# Binder replacements against a hydrogenase maturation protease

A helical phenylalanine, with a tyrosine two turns away, marked the binding site on this hydrogenase maturation protease from Pseudomonadota. Aliphatic side chains, an arginine and several acidic residues lay around them.

Target sequence: MDTAIICVGNALIPGDDLGHRVYEFLAGQAIPGGVVVIDGGLKGIDLLPLVEGRKRVVFVDAVAGFGPPGEVVILDRETAASGAGPYDHGAGLPYLLRLLPFVCETPVPECLVVGAEGPAHPSVVRATATASLEVAIHGCS

Starting minibinder, 63 residues: GRRAEVLRAVQAEVEARRGLPEEVLEDFARRELRRRLAGDPAAEKILAEFLESLRETVRRRRQ

Modelled complex:
Amino acid sequence: MDTAIICVGNALIPGDDLGHRVYEFLAGQAIPGGVVVIDGGLKGIDLLPLVEGRKRVVFVDAVAGFGPPGEVVILDRETAASGAGPYDHGAGLPYLLRLLPFVCETPVPECLVVGAEGPAHPSVVRATATASLEVAIHGCS
Amino acid sequence: GRRAEVLRAVQAEVEARRGLPEEVLEDFARRELRRRLAGDPAAEKILAEFLESLRETVRRRRQ
């Protein structure tokens, strides 16, 4: 699969479960060919084998400081890497994104982060999932 | 590859010692990363990123 949607975060922490809930939503959906949806959980640097060799990776994660609560945002790698995120996953997503140029054995794929701040209400989960699929298929163009 | 394997191993060792003071964990990480990545031109950049992540983790645990 040339494109992956990798959902991350701690499913047990309210406010950090958006990625997991989007994964559950997408698991019930028909996924376009060429796209794989992955439950990345809290893997951190262990996500690297799931990133290497792809053309595009869309990360789904709870974010903070990029828009009003409940509003879906789409961040490029540079913007997402500059942030600290609302929750630390050990080797969290910004850390992985900053390390990719040094640790990725293949050309670094196009990386984007799709997320929202605040509670993962069903409407926010659906909107985030929809945006994630759109970005996976079309990129940021 | 080697860099990712070293980071994974040192992260696991640090996590195993998560009750120790931050300065002890930083010194441990600095020594181990420099030793295992000796001669690697990216070693100091990788170390800087690892230490930043470690400091954030310790800060979060104290809150």

All structures and outcomes here were computed predictions, with no laboratory measurement behind them. Each design was compared with the parent sequence, meaning the best one up to that point.

## 1. Binder positions 53 and 56

With asparagine in place of Ser53 and leucine in place of Glu56, predicted binding improved. Both sat on the binder's third helix. Asn53 kept the serine's contact with target Tyr95, reached Gly90 and hydrogen-bonded to the Ala91 backbone. Glu56 had held a negative charge near target Asp88, which the neutral leucine only grazed. The added contacts, the relief of repulsion or both may have helped. Both replacements were carried forward.

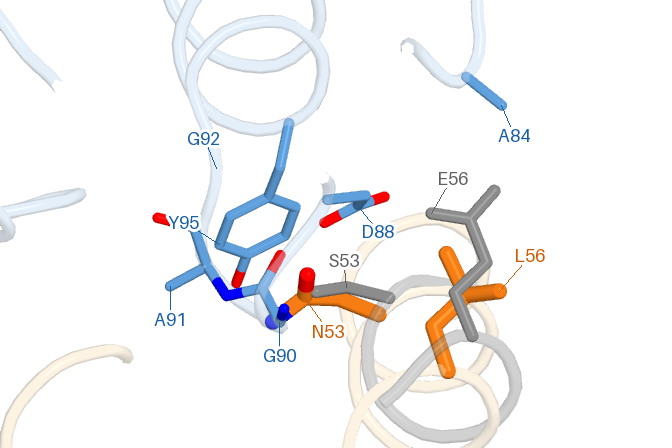
Asparagine in place of Ser53 and leucine in place of Glu56, with old side chains gray, new ones orange and target residues, including Asp88, Gly90, Ala91 and Tyr95, blue. Here and below, any dashes link polar atoms that lie close in one sampled model; the text counts only contacts that most of the models share.

## 2. Binder position 3

With methionine in place of Arg3, the binder was predicted to bind more weakly. On the first helix, the arginine had rested against target Val103 and hydrogen-bonded to the Phe102 backbone. Methionine kept the Val103 contact, but its side chain could not donate that bond, which probably explained the decline.

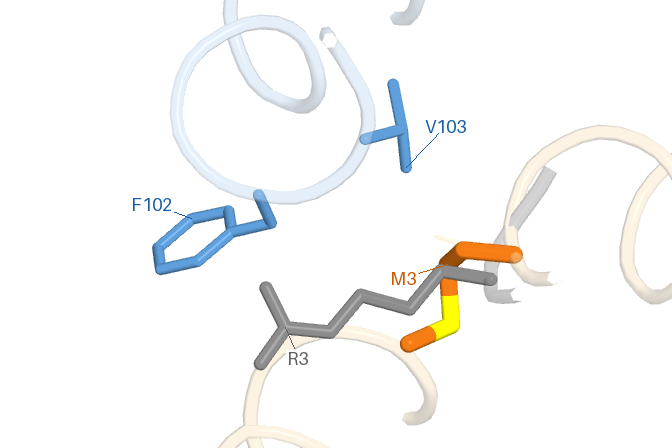
Methionine in place of Arg3, beside target Phe102 and Val103.

## 3. Binder positions 3 and 60

The binder received isoleucine in place of Arg3 and serine in place of Arg60, and its modelled grip loosened. Isoleucine touched target Val103 but lacked the bond to Phe102. Late in the third helix, the short serine gave up the arginine's salt bridge and backbone hydrogen bond to target Asp88. This design did not separate the two losses.

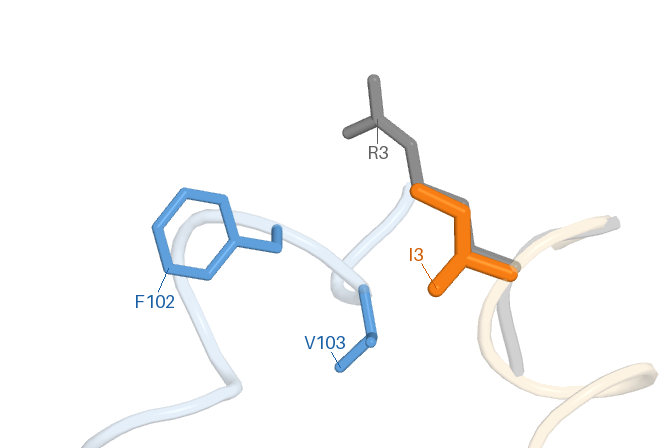
Isoleucine in place of Arg3, beside target Phe102 and Val103.

## 4. Binder positions 3 and 53

The predicted grip of the design with tyrosine in place of Arg3 and histidine in place of Asn53 loosened. Tyrosine met target Val103 without bonding to Phe102. Histidine stayed against target Tyr95 but lost Gly90 and the Ala91 hydrogen bond, while binder Ile46 traded target Phe102 for Leu99. Either replacement could have been responsible.

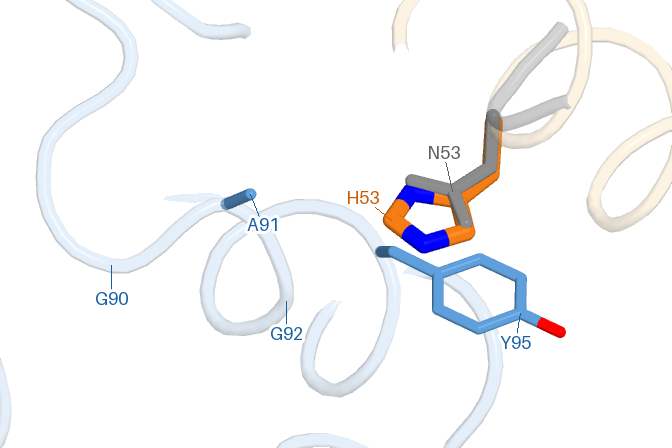
Histidine in place of Asn53, near target Gly90, Ala91 and Tyr95.

## 5. Binder position 60

Set against the parent sequence, the design with histidine in place of Arg60 was computed to bind about equally well. Histidine only brushed target Tyr87 and Asp88, giving up the salt bridge and backbone hydrogen bond. Those bonds therefore seemed to contribute little, which pointed to position 3 as the likelier cause in design 3. The parent sequence kept Arg60.

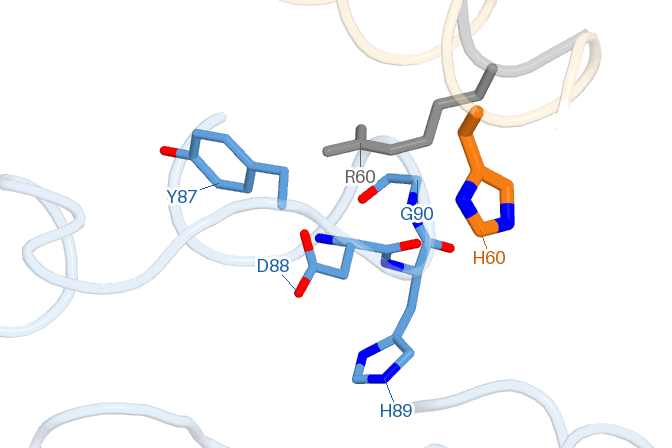
Histidine in place of Arg60, near target Tyr87 and Asp88.

## 6. Binder positions 46 and 60

With lysine in place of Ile46 and valine in place of Arg60, expected affinity sank far below that of the parent sequence. Ile46, on the third helix, had lain against target Phe102, and Arg60 had paired with target Asp88. The variant could not be placed reliably, so its contacts were unknown. Since Arg60 had appeared dispensable, putting a charge at a hydrophobic contact was the more plausible cause, though it was not tested alone.

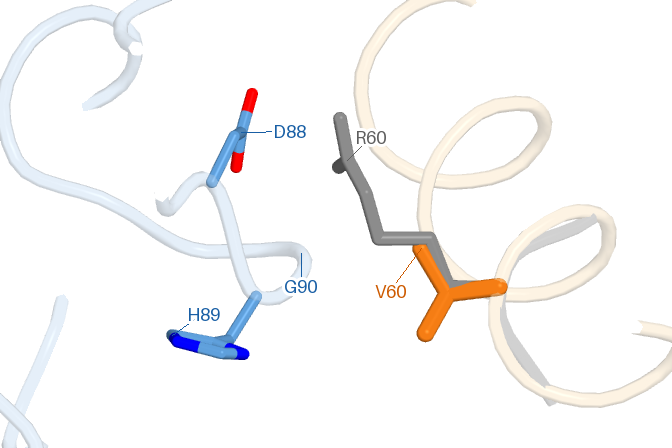
Valine in place of Arg60, laid onto the parent sequence's pose near target Asp88, His89 and Gly90.

## 7. Binder position 1

With asparagine in place of Gly1, predicted binding held about steady. The terminal glycine had scarcely reached target Glu105. Asparagine lay against it and hydrogen-bonded to target Glu52 and the Val103 backbone, while binder Ala42 lost contact with target Phe102. New bonds at a flexible, water-exposed end may have been worth little. The replacement was not kept.

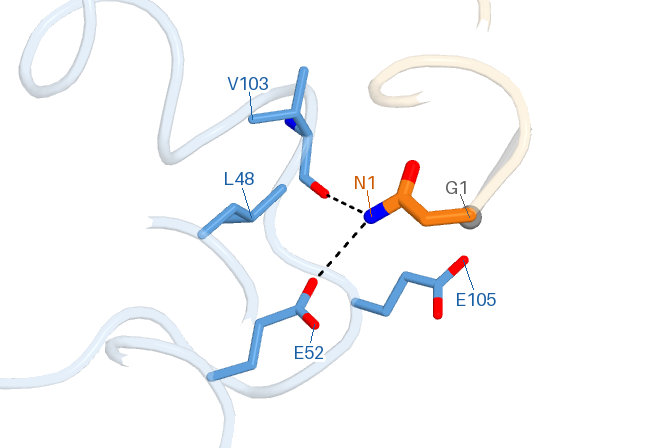
Asparagine in place of Gly1, near target Glu52, Val103 and Glu105.

## 8. Binder position 49

With aspartate in place of Glu49, the binder bound more weakly in the prediction. From the third helix, glutamate had touched target Tyr95, Arg98 and Leu99 and formed a salt bridge with Arg98. Aspartate, one methylene shorter, kept the bridge but packed only against Tyr95. Charge alone apparently could not make up for lost reach.

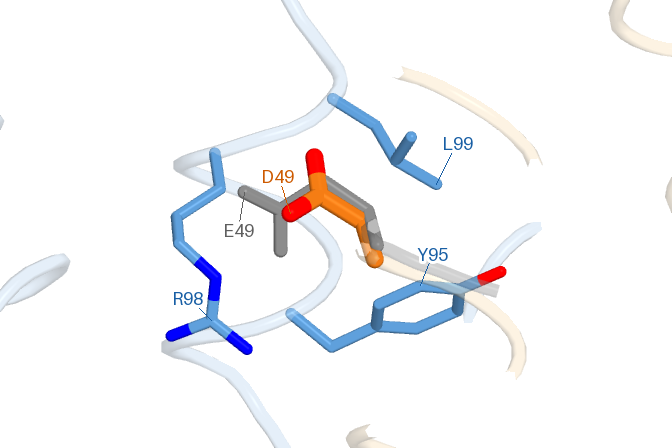
Aspartate in place of Glu49, facing target Tyr95, Arg98 and Leu99.

## 9. Binder position 42

The binder was given glycine in place of Ala42, and its computed grip loosened. The alanine's methyl group had rested on target Phe102, whereas glycine made no lasting contact. Glycine's flexibility may also have destabilized the third helix.

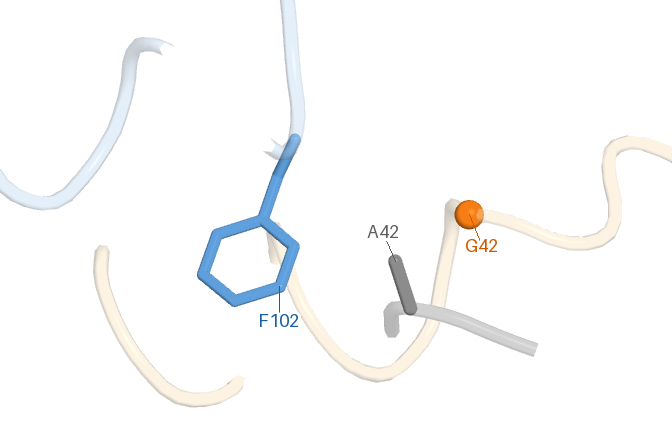
Glycine in place of Ala42, beside target Phe102.

## 10. Binder position 11

The modelled grip of the design with histidine in place of Gln11 tightened greatly. On the first helix, glutamine had only skimmed target Ile45 and Ala91. Histidine settled against target Ile45 and Tyr95 and hydrogen-bonded to the tyrosine. Its ring, offering both a flat surface and polar nitrogens, seemed well suited to that pair. His11 joined the parent sequence.

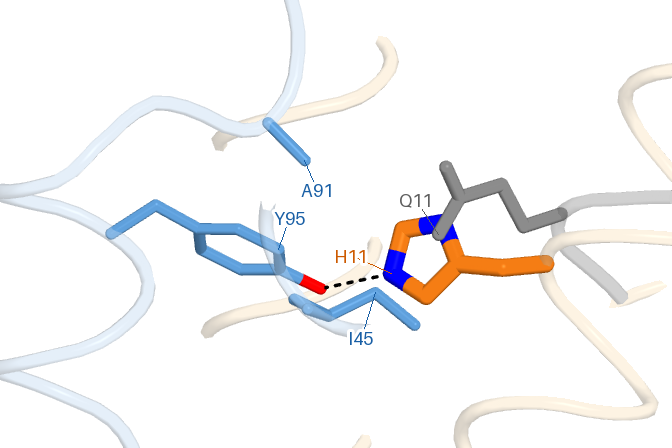
Histidine in place of Gln11, near target Ile45, Ala91 and Tyr95.

## 11. Binder position 3

Compared with the parent sequence, the design with valine in place of Arg3 was predicted to bind more weakly. Valine retained target Val103 but lost the Phe102 hydrogen bond and the contacts with Glu105. Elsewhere, binder Ile46 left target Val103, and binder Arg60 lost its salt bridge. As with methionine, hydrophobic contact seemed insufficient here.

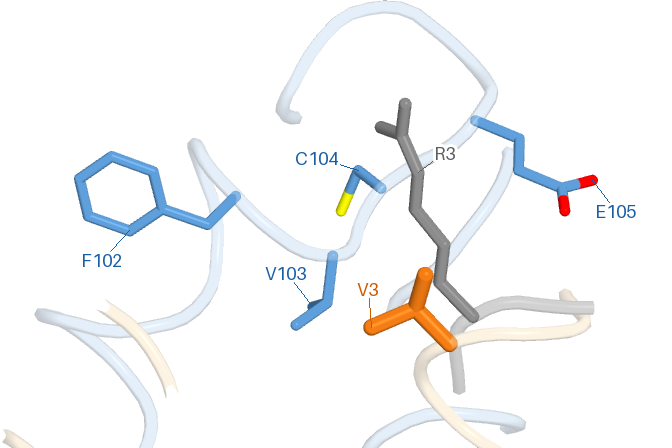
Valine in place of Arg3, near target Phe102, Val103 and Glu105.

## 12. Binder positions 4 and 53

With tryptophan in place of Ala4 and methionine in place of Asn53, expected affinity fell below that of the parent sequence. The first-helix alanine had touched target Leu48, and tryptophan added Pro49 and Ile45, bonding to the latter's backbone. Methionine added target Gly90 and Ala91 to the Tyr95 contact. However, the binder shifted, gaining bonds near its C-terminus while its N-terminus lost contacts with target Glu52, Val103 and Glu105. The extra bulk may have displaced it, though neither replacement was isolated.

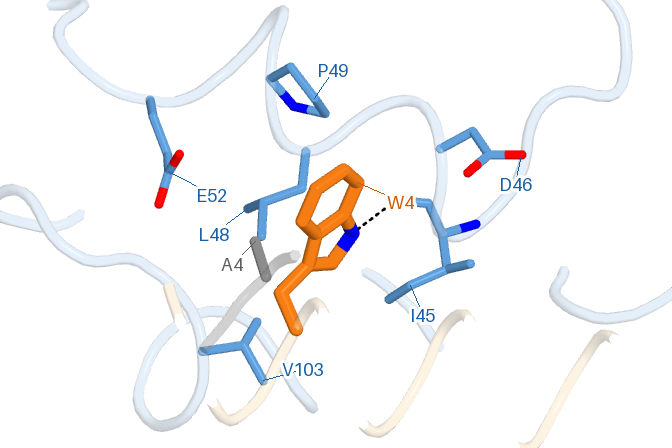
Tryptophan in place of Ala4, near target Ile45, Leu48 and Pro49.

## 13. Binder positions 3 and 7

With tyrosine in place of Arg3 and glutamate in place of Leu7, predicted binding worsened sharply, and no dependable arrangement of the complex emerged. Arg3 had bonded to target Phe102 and Glu105, and Leu7, a turn along the first helix, had met target Leu99. Burying a carboxylate against that leucine would be costly and may have compounded the loss of the arginine.

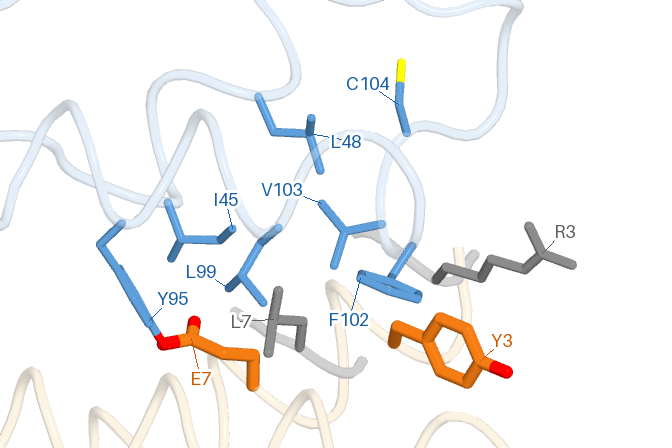
Tyrosine in place of Arg3 and glutamate in place of Leu7, near target Ile45, Leu99, Phe102 and Val103.

## 14. Binder position 53

With valine in place of Asn53, the binder was computed to bind far more weakly. Both side chains touched target Tyr95, so the local contacts did not explain the drop. Elsewhere, binder His11 lost its packing and hydrogen bond with that tyrosine, and binder Glu49 no longer lay against target Arg98. The branched valine may have disturbed these neighbouring interactions.

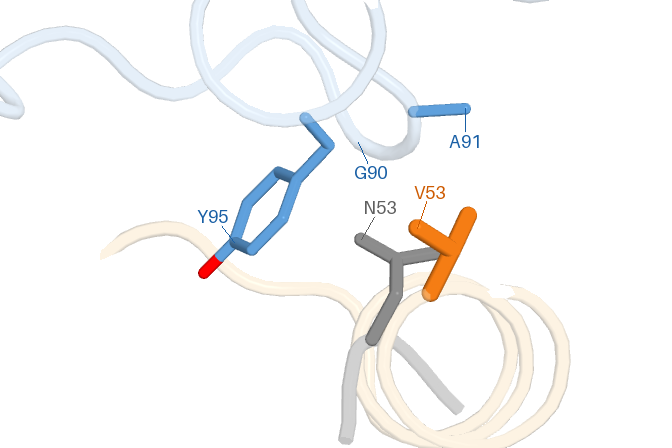
Valine in place of Asn53, near target Gly90, Ala91 and Tyr95.

## 15. Binder position 8

The binder took lysine in place of Arg8, and its predicted grip loosened. From the first helix, arginine had spanned target Ile45, Asp46 and Pro49, forming a salt bridge with Asp46. Lysine carried the same charge but lost the bridge and the Pro49 contact, suggesting that arginine's length and broad guanidinium group mattered.

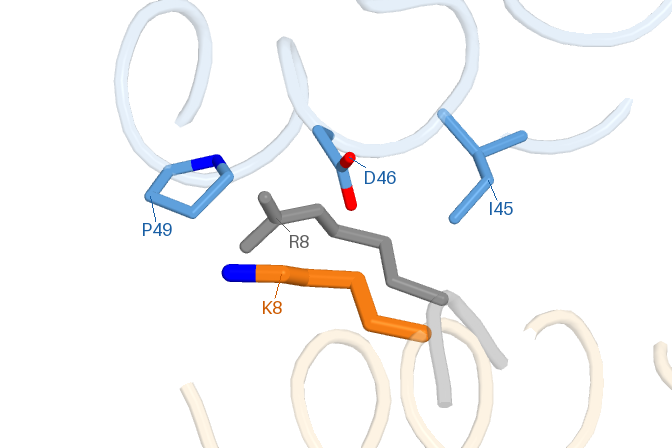
Lysine in place of Arg8, facing target Ile45, Asp46 and Pro49.

## 16. Binder position 49

The computed grip of the design with leucine in place of Glu49 tightened. Leucine touched target Arg98, Leu99 and Phe102, as glutamate had in the parent sequence, but without the salt bridge. Together with the aspartate result, this suggested that nonpolar packing counted for more here than charge pairing. Leu49 was carried forward.

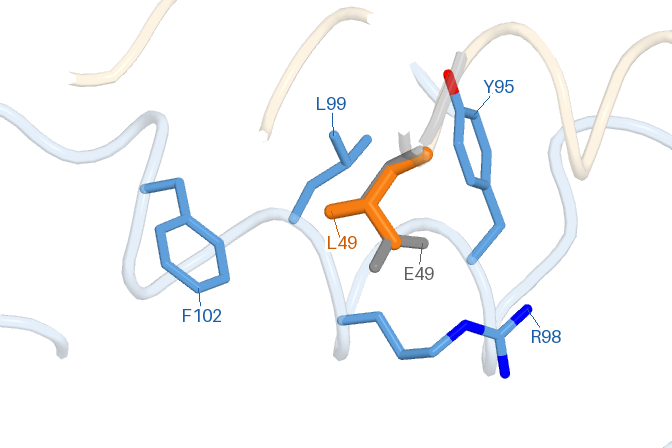
Leucine in place of Glu49, facing target Arg98, Leu99 and Phe102.

## 17. Binder positions 8 and 50

Against the parent sequence, the design with tryptophan in place of Arg8 and tyrosine in place of Phe50 was predicted to bind far more weakly. Tryptophan hydrogen-bonded to target Asp46 but lost the arginine's salt bridge and packing. On the third helix, Phe50 had grazed target Tyr95, whereas the new tyrosine leaned on target Ile45. Binder His11 also parted from target Tyr95, and binder Ala42 from target Phe102. Either larger side chain could have caused these losses, which a new salt bridge from binder Glu52 to target Arg98 apparently did not offset.

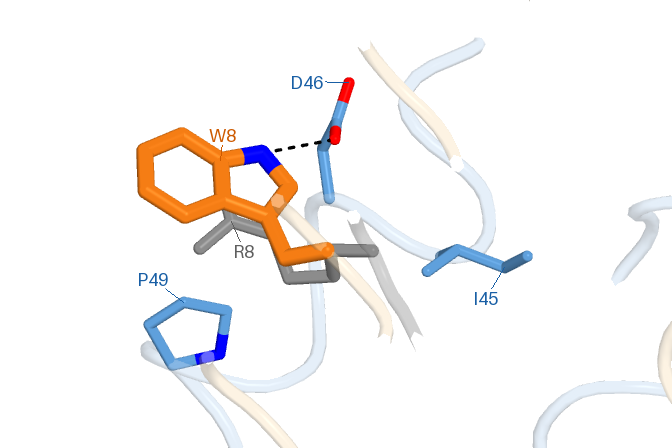
Tryptophan in place of Arg8, near target Ile45, Asp46 and Pro49.

## What the predictions favored

Design 16 was the best overall, with predicted binding far better than at the start. It carried histidine in place of Gln11, leucine in place of Glu49, asparagine in place of Ser53 and leucine in place of Glu56.

Final sequence: GRRAEVLRAVHAEVEARRGLPEEVLEDFARRELRRRLAGDPAAEKILALFLENLRLTVRRRRQ

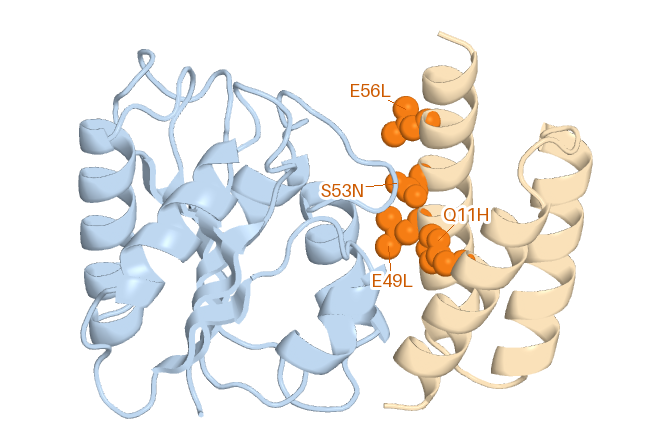
The final complex, with the target pale blue, the binder pale orange and side chains that differ from the start as orange spheres.

On the binder's first helix, the predictions favored Arg3 for bonding to the target's Phe102 backbone, Arg8 for pairing with target Asp46, and His11 against target Ile45 and Tyr95. On the third helix, they favored nonpolar Ala42, Ile46 and Leu49 around target Phe102, with Asn53 beside target Tyr95. Support for Ile46, a small residue at position 4, leucine at 7 and a neutral residue at 56 came only from paired replacements. Binder positions 1 and 60 tolerated the single replacements tried.

The predictions argued against replacing Arg3 or Arg8, even with lysine at 8, and against glycine at 42, aspartate at 49 or valine at 53. Less directly, they disfavored charges at the hydrophobic positions 7 and 46, and added bulk that shifted the binder or separated its His11 from the target's Tyr95.